The target is a DUF1090 domain-containing protein from Halomonas: MKRPGYLLPLCFCAAYASGALADDTNPLCSAREEEVLHELQSAEKYGNEHRIEGLQRALSNIRAHCTDESLIADAEEAVEESREEVRDRRQDLDEALREGDPDDIAEQREELQEAEDELHSDIQQLRALQGPR

The starting antibody Fv, numbered sequentially along each chain (H: heavy, L: light; target residues are unprefixed), is: VH: DVQLQESGPSLVKPSQTLSLTCSVTGDSITSGYWSWIRKFPGNRLEYMGFVSKSGKTYYNPSLKSRISITRDTSKNQYYLDLNSVTTEDTATYYCANDRLRYWGQGTLVTVSA VL: DIVLTQSPATLSVTPGNSVSLSCRASQSVEFNLHWYQQKSHESPRLLIKYADIRASGIPSRFSGSGSGTDFTLSINSVETEDFGMYFCQQDESDPFTFGGGTKLEIK

All structures and substitution effects here are computed predictions, not measurements.

Imagine the starting design with L:Y50R/L:D91N. How does its affinity compare?

Prediction: Much lower. L:Y50 in CDR-L2 lies against V79 and I123, and L:D91 in CDR-L3 forms a salt bridge with R83. The mutant has no reliable pose, perhaps because it puts charge on a hydrophobic patch while neutralizing R83's partner.

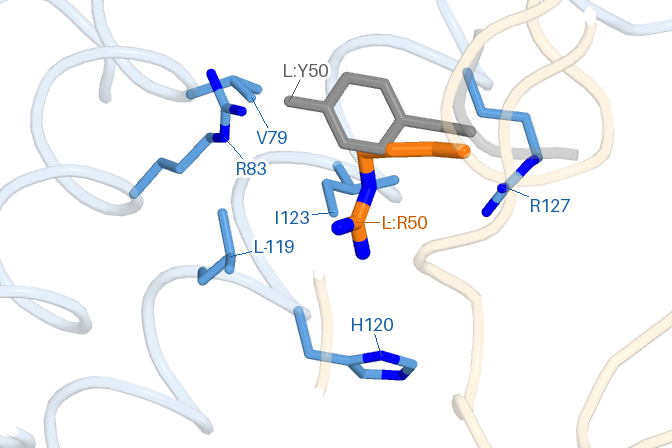
L:Y50R overlaid on the starting pose near V79, I123 and R127, with the old side chain gray, the new orange and the target blue. Dashes in these pictures mark polar contacts in a single prediction; only those that persist from model to model count as bonds in the text.

Will H:K53Y/H:K56R/L:E30S let the binder engage more strongly?

Prediction: No, far less strongly. In CDR-H2, H:K53 rests on E84 and H:K56 pairs with D88, while L:E30 in CDR-L1 only grazes H120. The mutant cannot be placed confidently, and these contacts do not explain why.

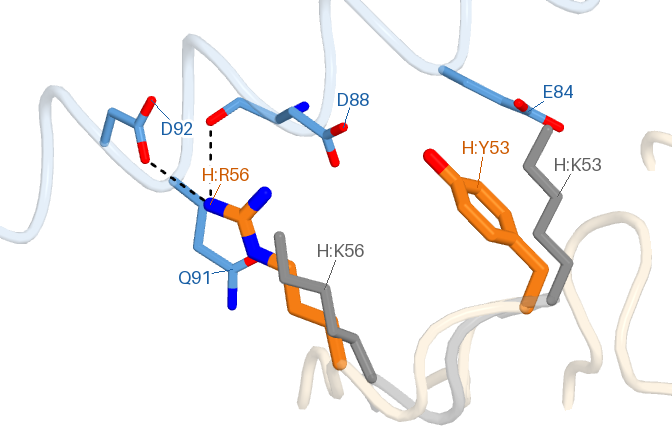
H:K53Y/H:K56R with E84, D88, Q91 and D92.

Does the binder bind better with H:K53Y/H:K56R/L:E92K?

Prediction: Yes, better, and this mutant becomes the incumbent. H:Y53 hydrogen-bonds to D88, as H:Y33 now does too, while H:R56 lies along Q91 and forms salt bridges with D92 and E95. L:K92 in CDR-L3 keeps the backbone hydrogen bond to R90 and removes a negative charge near E116. Since the same heavy-chain pair fares badly alongside L:E30S, relief of that repulsion may matter, though no substitution is isolated.

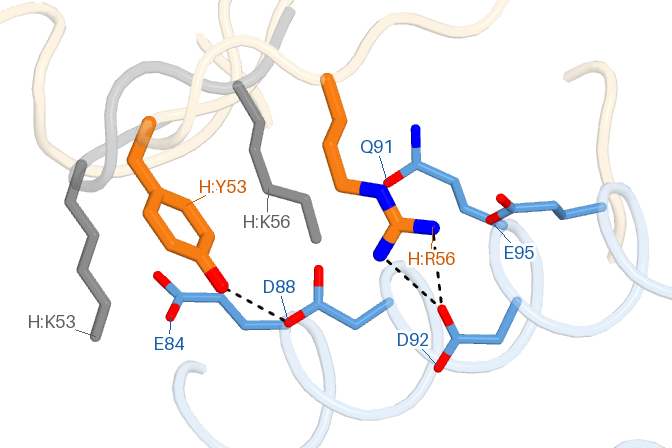
H:K53Y/H:K56R with E84, D88, Q91, D92 and E95.

Is L:I53Q/L:D91T/L:D94E favourable or unfavourable for binding?

Prediction: Strongly unfavourable, with no dependable pose. L:I53 in CDR-L2 nestles against L126, R127 and Q130, where glutamine would be more polar. Threonine gives up the charge facing R83, and glutamate may be too long to preserve L:D94's salt bridges with R87 and R90.

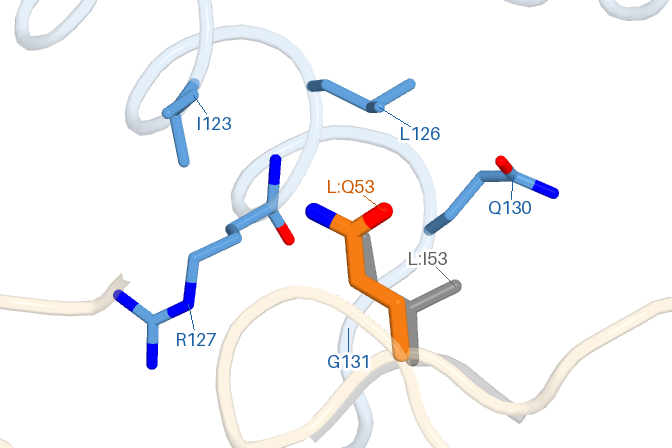
L:I53Q overlaid on the incumbent's pose near L126, R127 and Q130.

Which binds more tightly, the H:Y33F/H:Y53Q/L:D91N mutant or the incumbent?

Prediction: The incumbent, by far. H:Y33 in CDR-H1 leans on E84 and R87, and both tyrosines hydrogen-bond to D88. The mutant's placement is uncertain, but it lacks their hydroxyls and the charge opposite R83, and any of these losses could contribute.

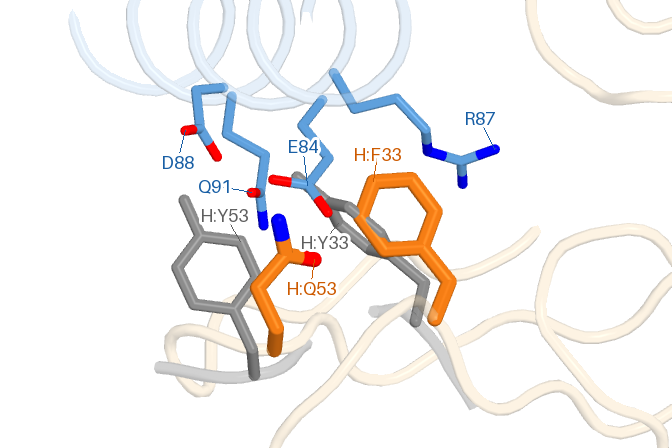
H:Y33F/H:Y53Q overlaid on the incumbent's pose near E84, R87 and D88.

Suppose the only change is L:D91G/L:D94T. What happens to affinity?

Prediction: It falls sharply, and no trustworthy pose emerges. These CDR-L3 aspartates pair with R83, R87 and R90, arginines on successive helical turns. Neutral replacements probably leave that positive stripe poorly matched.

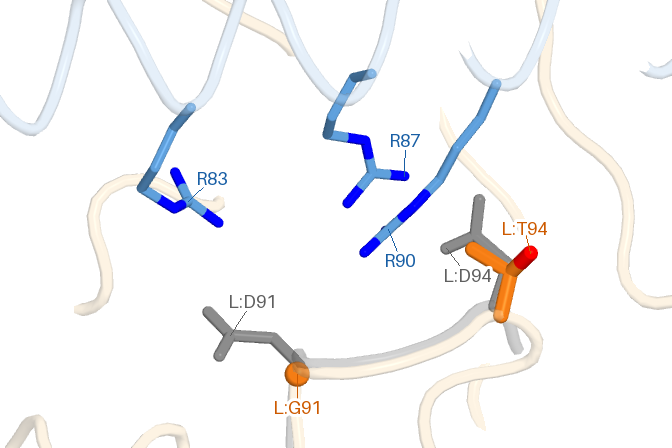
L:D91G/L:D94T overlaid on the incumbent's pose near R83, R87 and R90.

Will H:T57Q/L:F31Y/L:D52S strengthen engagement?

Prediction: No, it weakens greatly. H:T57 in CDR-H2 makes a backbone hydrogen bond to Q91, L:F31 in CDR-L1 covers H120, I123, Q124 and R127, and L:D52 in CDR-L2 pairs with R127. Losing that salt bridge or crowding in a hydroxyl could hurt, but the pose is too uncertain to say.

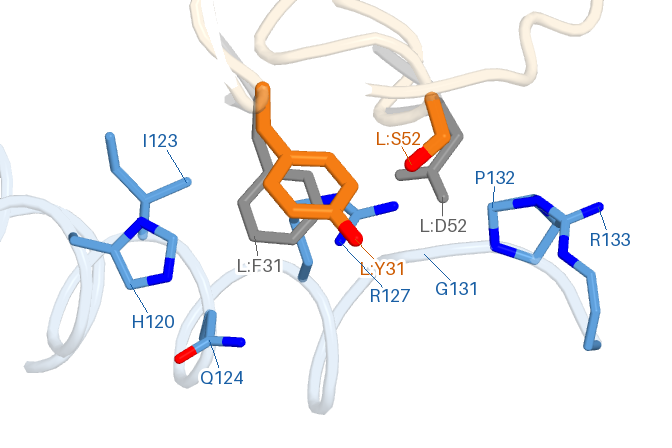
L:F31Y/L:D52S overlaid on the incumbent's pose near H120, I123, Q124 and R127.

Does H:Y53M/L:D91I improve binding?

Prediction: No, it is much worse, with no reliable pose. Hydrophobic side chains replace the tyrosine bonded to D88 and the aspartate paired with R83, likely leaving both target charges less well satisfied.

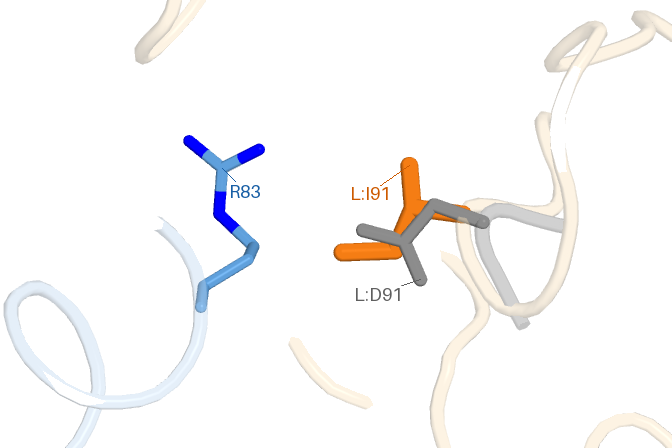
L:D91I with R83.

Is H:R56Q/H:D98V favourable or unfavourable?

Prediction: Very unfavourable. H:R56 pairs with D92 and E95, and H:D98 in CDR-H3 holds R83 through both its backbone and a salt bridge. Neither replacement is charged, which may be why the mutant finds no convincing position.

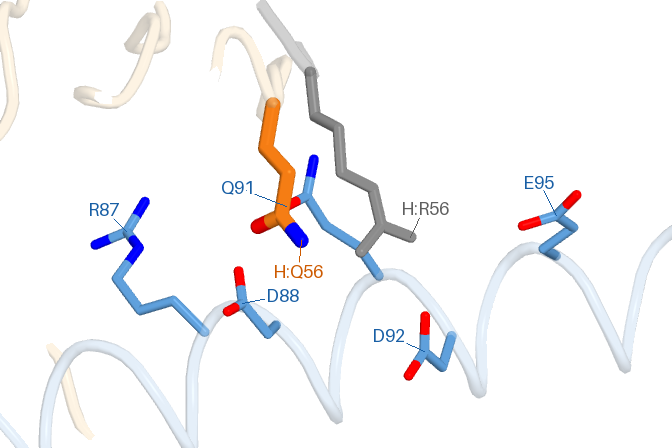
H:R56Q overlaid on the incumbent's pose near Q91, D92 and E95.

Compare L:Y50F/L:D91R with the incumbent: which binds more tightly?

Prediction: The incumbent, by a wide margin, and the mutant's pose is unresolved. Phenylalanine keeps a ring for V79 and I123 but lacks tyrosine's hydroxyl. The harsher change appears to be L:D91R, which sets a positive charge opposite R83, though the two are not separated.

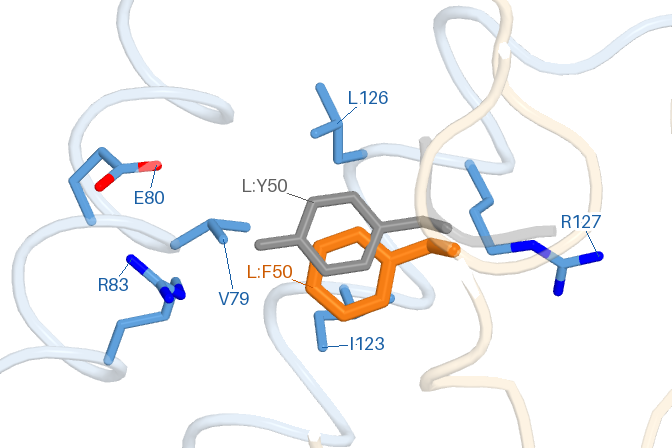
L:Y50F overlaid on the incumbent's pose near V79, I123 and R127.

Picture the incumbent with H:Y53F/L:D52R. Is its affinity higher or lower?

Prediction: Far lower, without a credible pose. Phenylalanine cannot offer H:Y53's hydrogen bond to D88, and arginine would presumably repel R127, which L:D52 attracts.

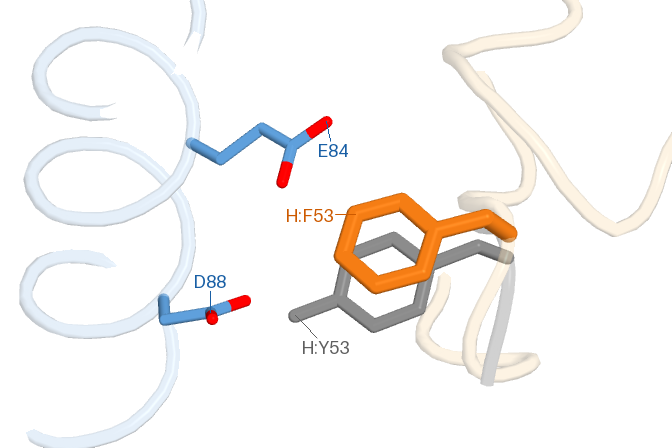
H:Y53F overlaid on the incumbent's pose near E84 and D88.

Will H:Y53Q/H:R56V/L:F31P give a stronger grip?

Prediction: No, a much weaker one, and the placement is unreliable. The mutant gives up the tyrosine at D88, the charge facing D92 and E95, and the ring on H120. Proline may also distort CDR-L1.

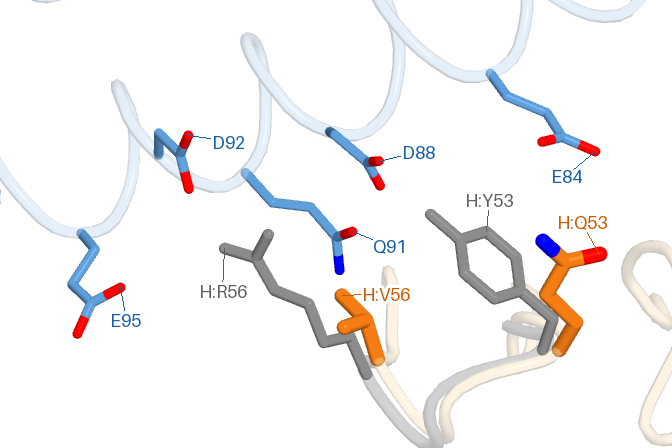
H:Y53Q/H:R56V overlaid on the incumbent's pose near D88, D92 and E95.

Does the binder do better with L:E30S/L:F31L?

Prediction: Yes, and this is the new incumbent. L:S30 only brushes H120, to which L:E30 hydrogen-bonds in the previous incumbent. L:L31 keeps H120 and R127 but releases I123 and Q124, and L:Y50 loses its backbone hydrogen bond to R127.

Elsewhere, L:K92 gains a salt bridge with E116, L:D91 a backbone hydrogen bond to R90, and H:Y53 contact with E84. A slimmer CDR-L1 may let the other loops settle closer. L:E30S also belongs to an earlier, much poorer mutant, so its surroundings seem to matter.

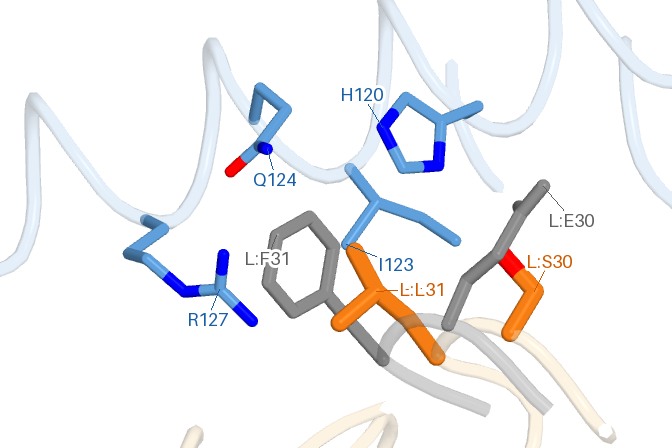
L:E30S/L:F31L with H120, I123, Q124 and R127.

Is H:D98N/L:S93K favourable or unfavourable for binding?

Prediction: Unfavourable. H:N98 keeps the backbone hydrogen bond to R83 but loses the aspartate's salt bridges with R83 and R87. L:K93 in CDR-L3, like serine, hardly reaches R90. H:T57 regains its bond to Q91, while H:Y53 leaves E84. The missing negative charge is the likeliest cause, although lysine also adds positive charge near the arginines.

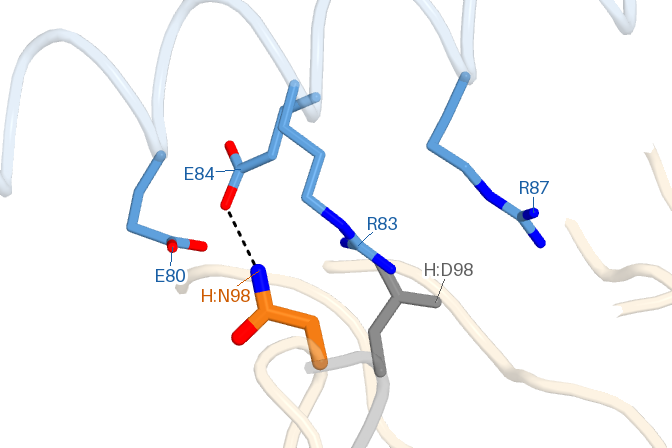
H:D98N with E80, R83, E84 and R87.

Which holds the target more tightly, L:L31N/L:D91F or the incumbent?

Prediction: The incumbent, by a long way. Polar asparagine replaces the leucine against H120 and R127, and a bulky ring replaces R83's acidic partner. No firm pose results, as with every replacement of L:D91 so far, suggesting that its charge matters.

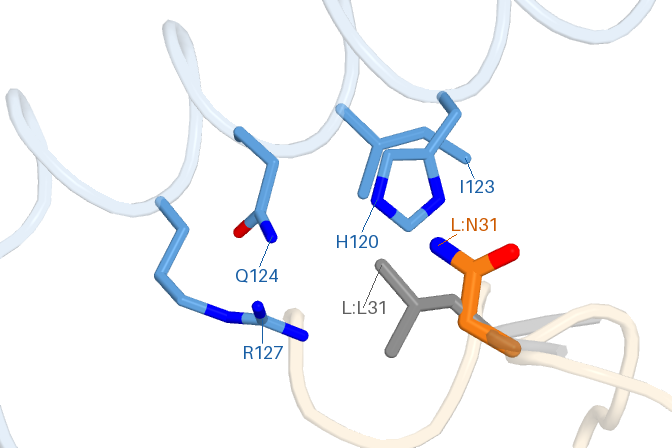
L:L31N overlaid on the incumbent's pose near H120 and R127.

Imagine instead H:Y33Q/L:Y50L/L:D52S. How does affinity compare?

Prediction: It is much lower, and the pose is in doubt. H:Y33 rests on R87 and bonds to D88, L:Y50 covers V79 and I123, and L:D52 pairs with R127. Shedding both rings and the charge probably weakens separate parts of the interface at once.

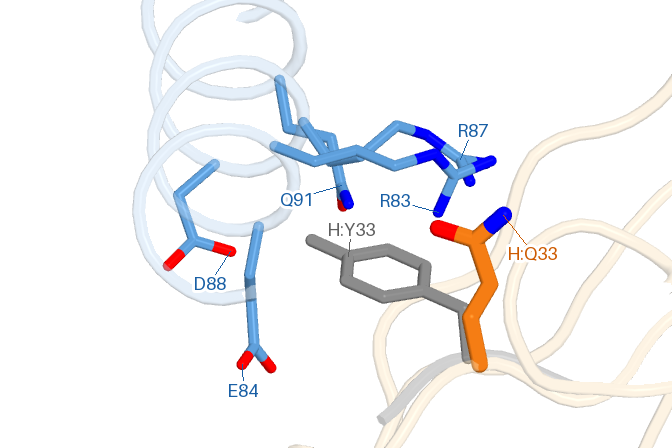
H:Y33Q overlaid on the incumbent's pose near R87 and D88.

Will H:S54T/H:R99S make the binder engage more strongly?

Prediction: Yes, more strongly, and both substitutions are kept. H:S54 in CDR-H2 has no lasting target contact, nor does its replacement. In CDR-H3, H:S99 gives up the arginine's salt bridge with E80 and rests against R83, while H:D98 now packs against R87. Removing a large positive side chain near R83 may outweigh the lost bridge, though H:S54T could contribute indirectly.

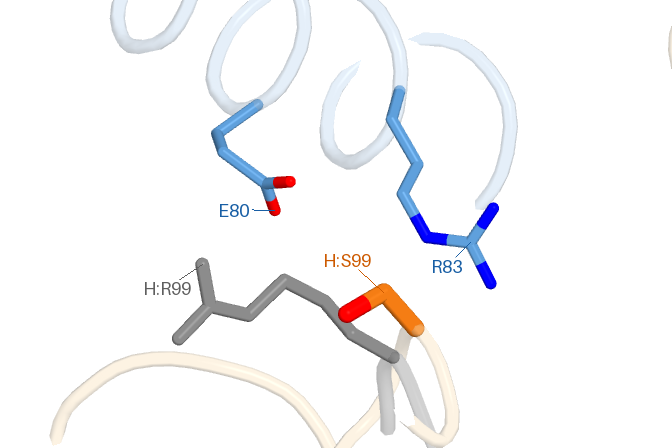
H:R99S with E80 and R83.

This mutant is the best overall, with a confidently modelled interface and predicted binding far better than the start. It carries H:K53Y/H:S54T/H:K56R/H:R99S/L:E30S/L:F31L/L:E92K: VH: DVQLQESGPSLVKPSQTLSLTCSVTGDSITSGYWSWIRKFPGNRLEYMGFVSYTGRTYYNPSLKSRISITRDTSKNQYYLDLNSVTTEDTATYYCANDSLRYWGQGTLVTVSA VL: DIVLTQSPATLSVTPGNSVSLSCRASQSVSLNLHWYQQKSHESPRLLIKYADIRASGIPSRFSGSGSGTDFTLSINSVETEDFGMYFCQQDKSDPFTFGGGTKLEIK

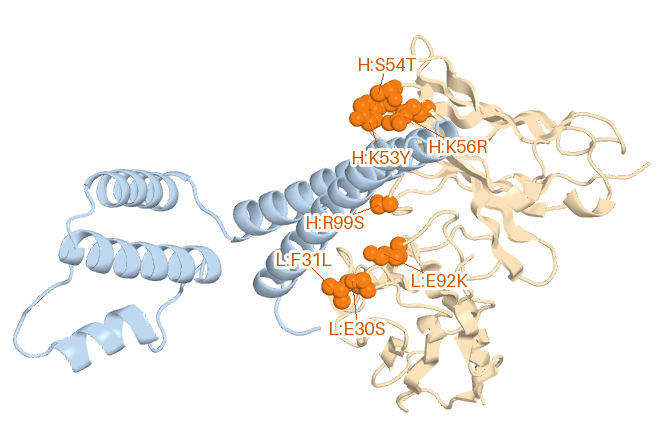
The final complex, with the target pale blue, the binder pale orange and the changed side chains as orange spheres.

What does this target want? The predictions favor matching its helical surface charge by charge. Aspartates at H:D98, L:D91 and L:D94 meet R83, R87 and R90, and L:D52 meets R127. Basic residues face the acidic flanks: H:R56 at D92 and E95, L:K92 at E116, and framework L:K49 at E76.

They also favor tyrosines at H:Y33 and H:Y53 for hydrogen bonding to D88, rings at H:F50 and L:F96 against R87, and hydrophobic cover from L:Y50 and L:I53 over V79, I123 and L126. Modest side chains appear to suit L:L31 by H120 and H:S99 by R83, and the E80 salt bridge seems dispensable.

The predictions argue against neutralizing or reversing the aspartates, removing the hydroxyls at D88, or putting polar side chains on the hydrophobic contacts. Because every mutant combines substitutions, these preferences remain inferences.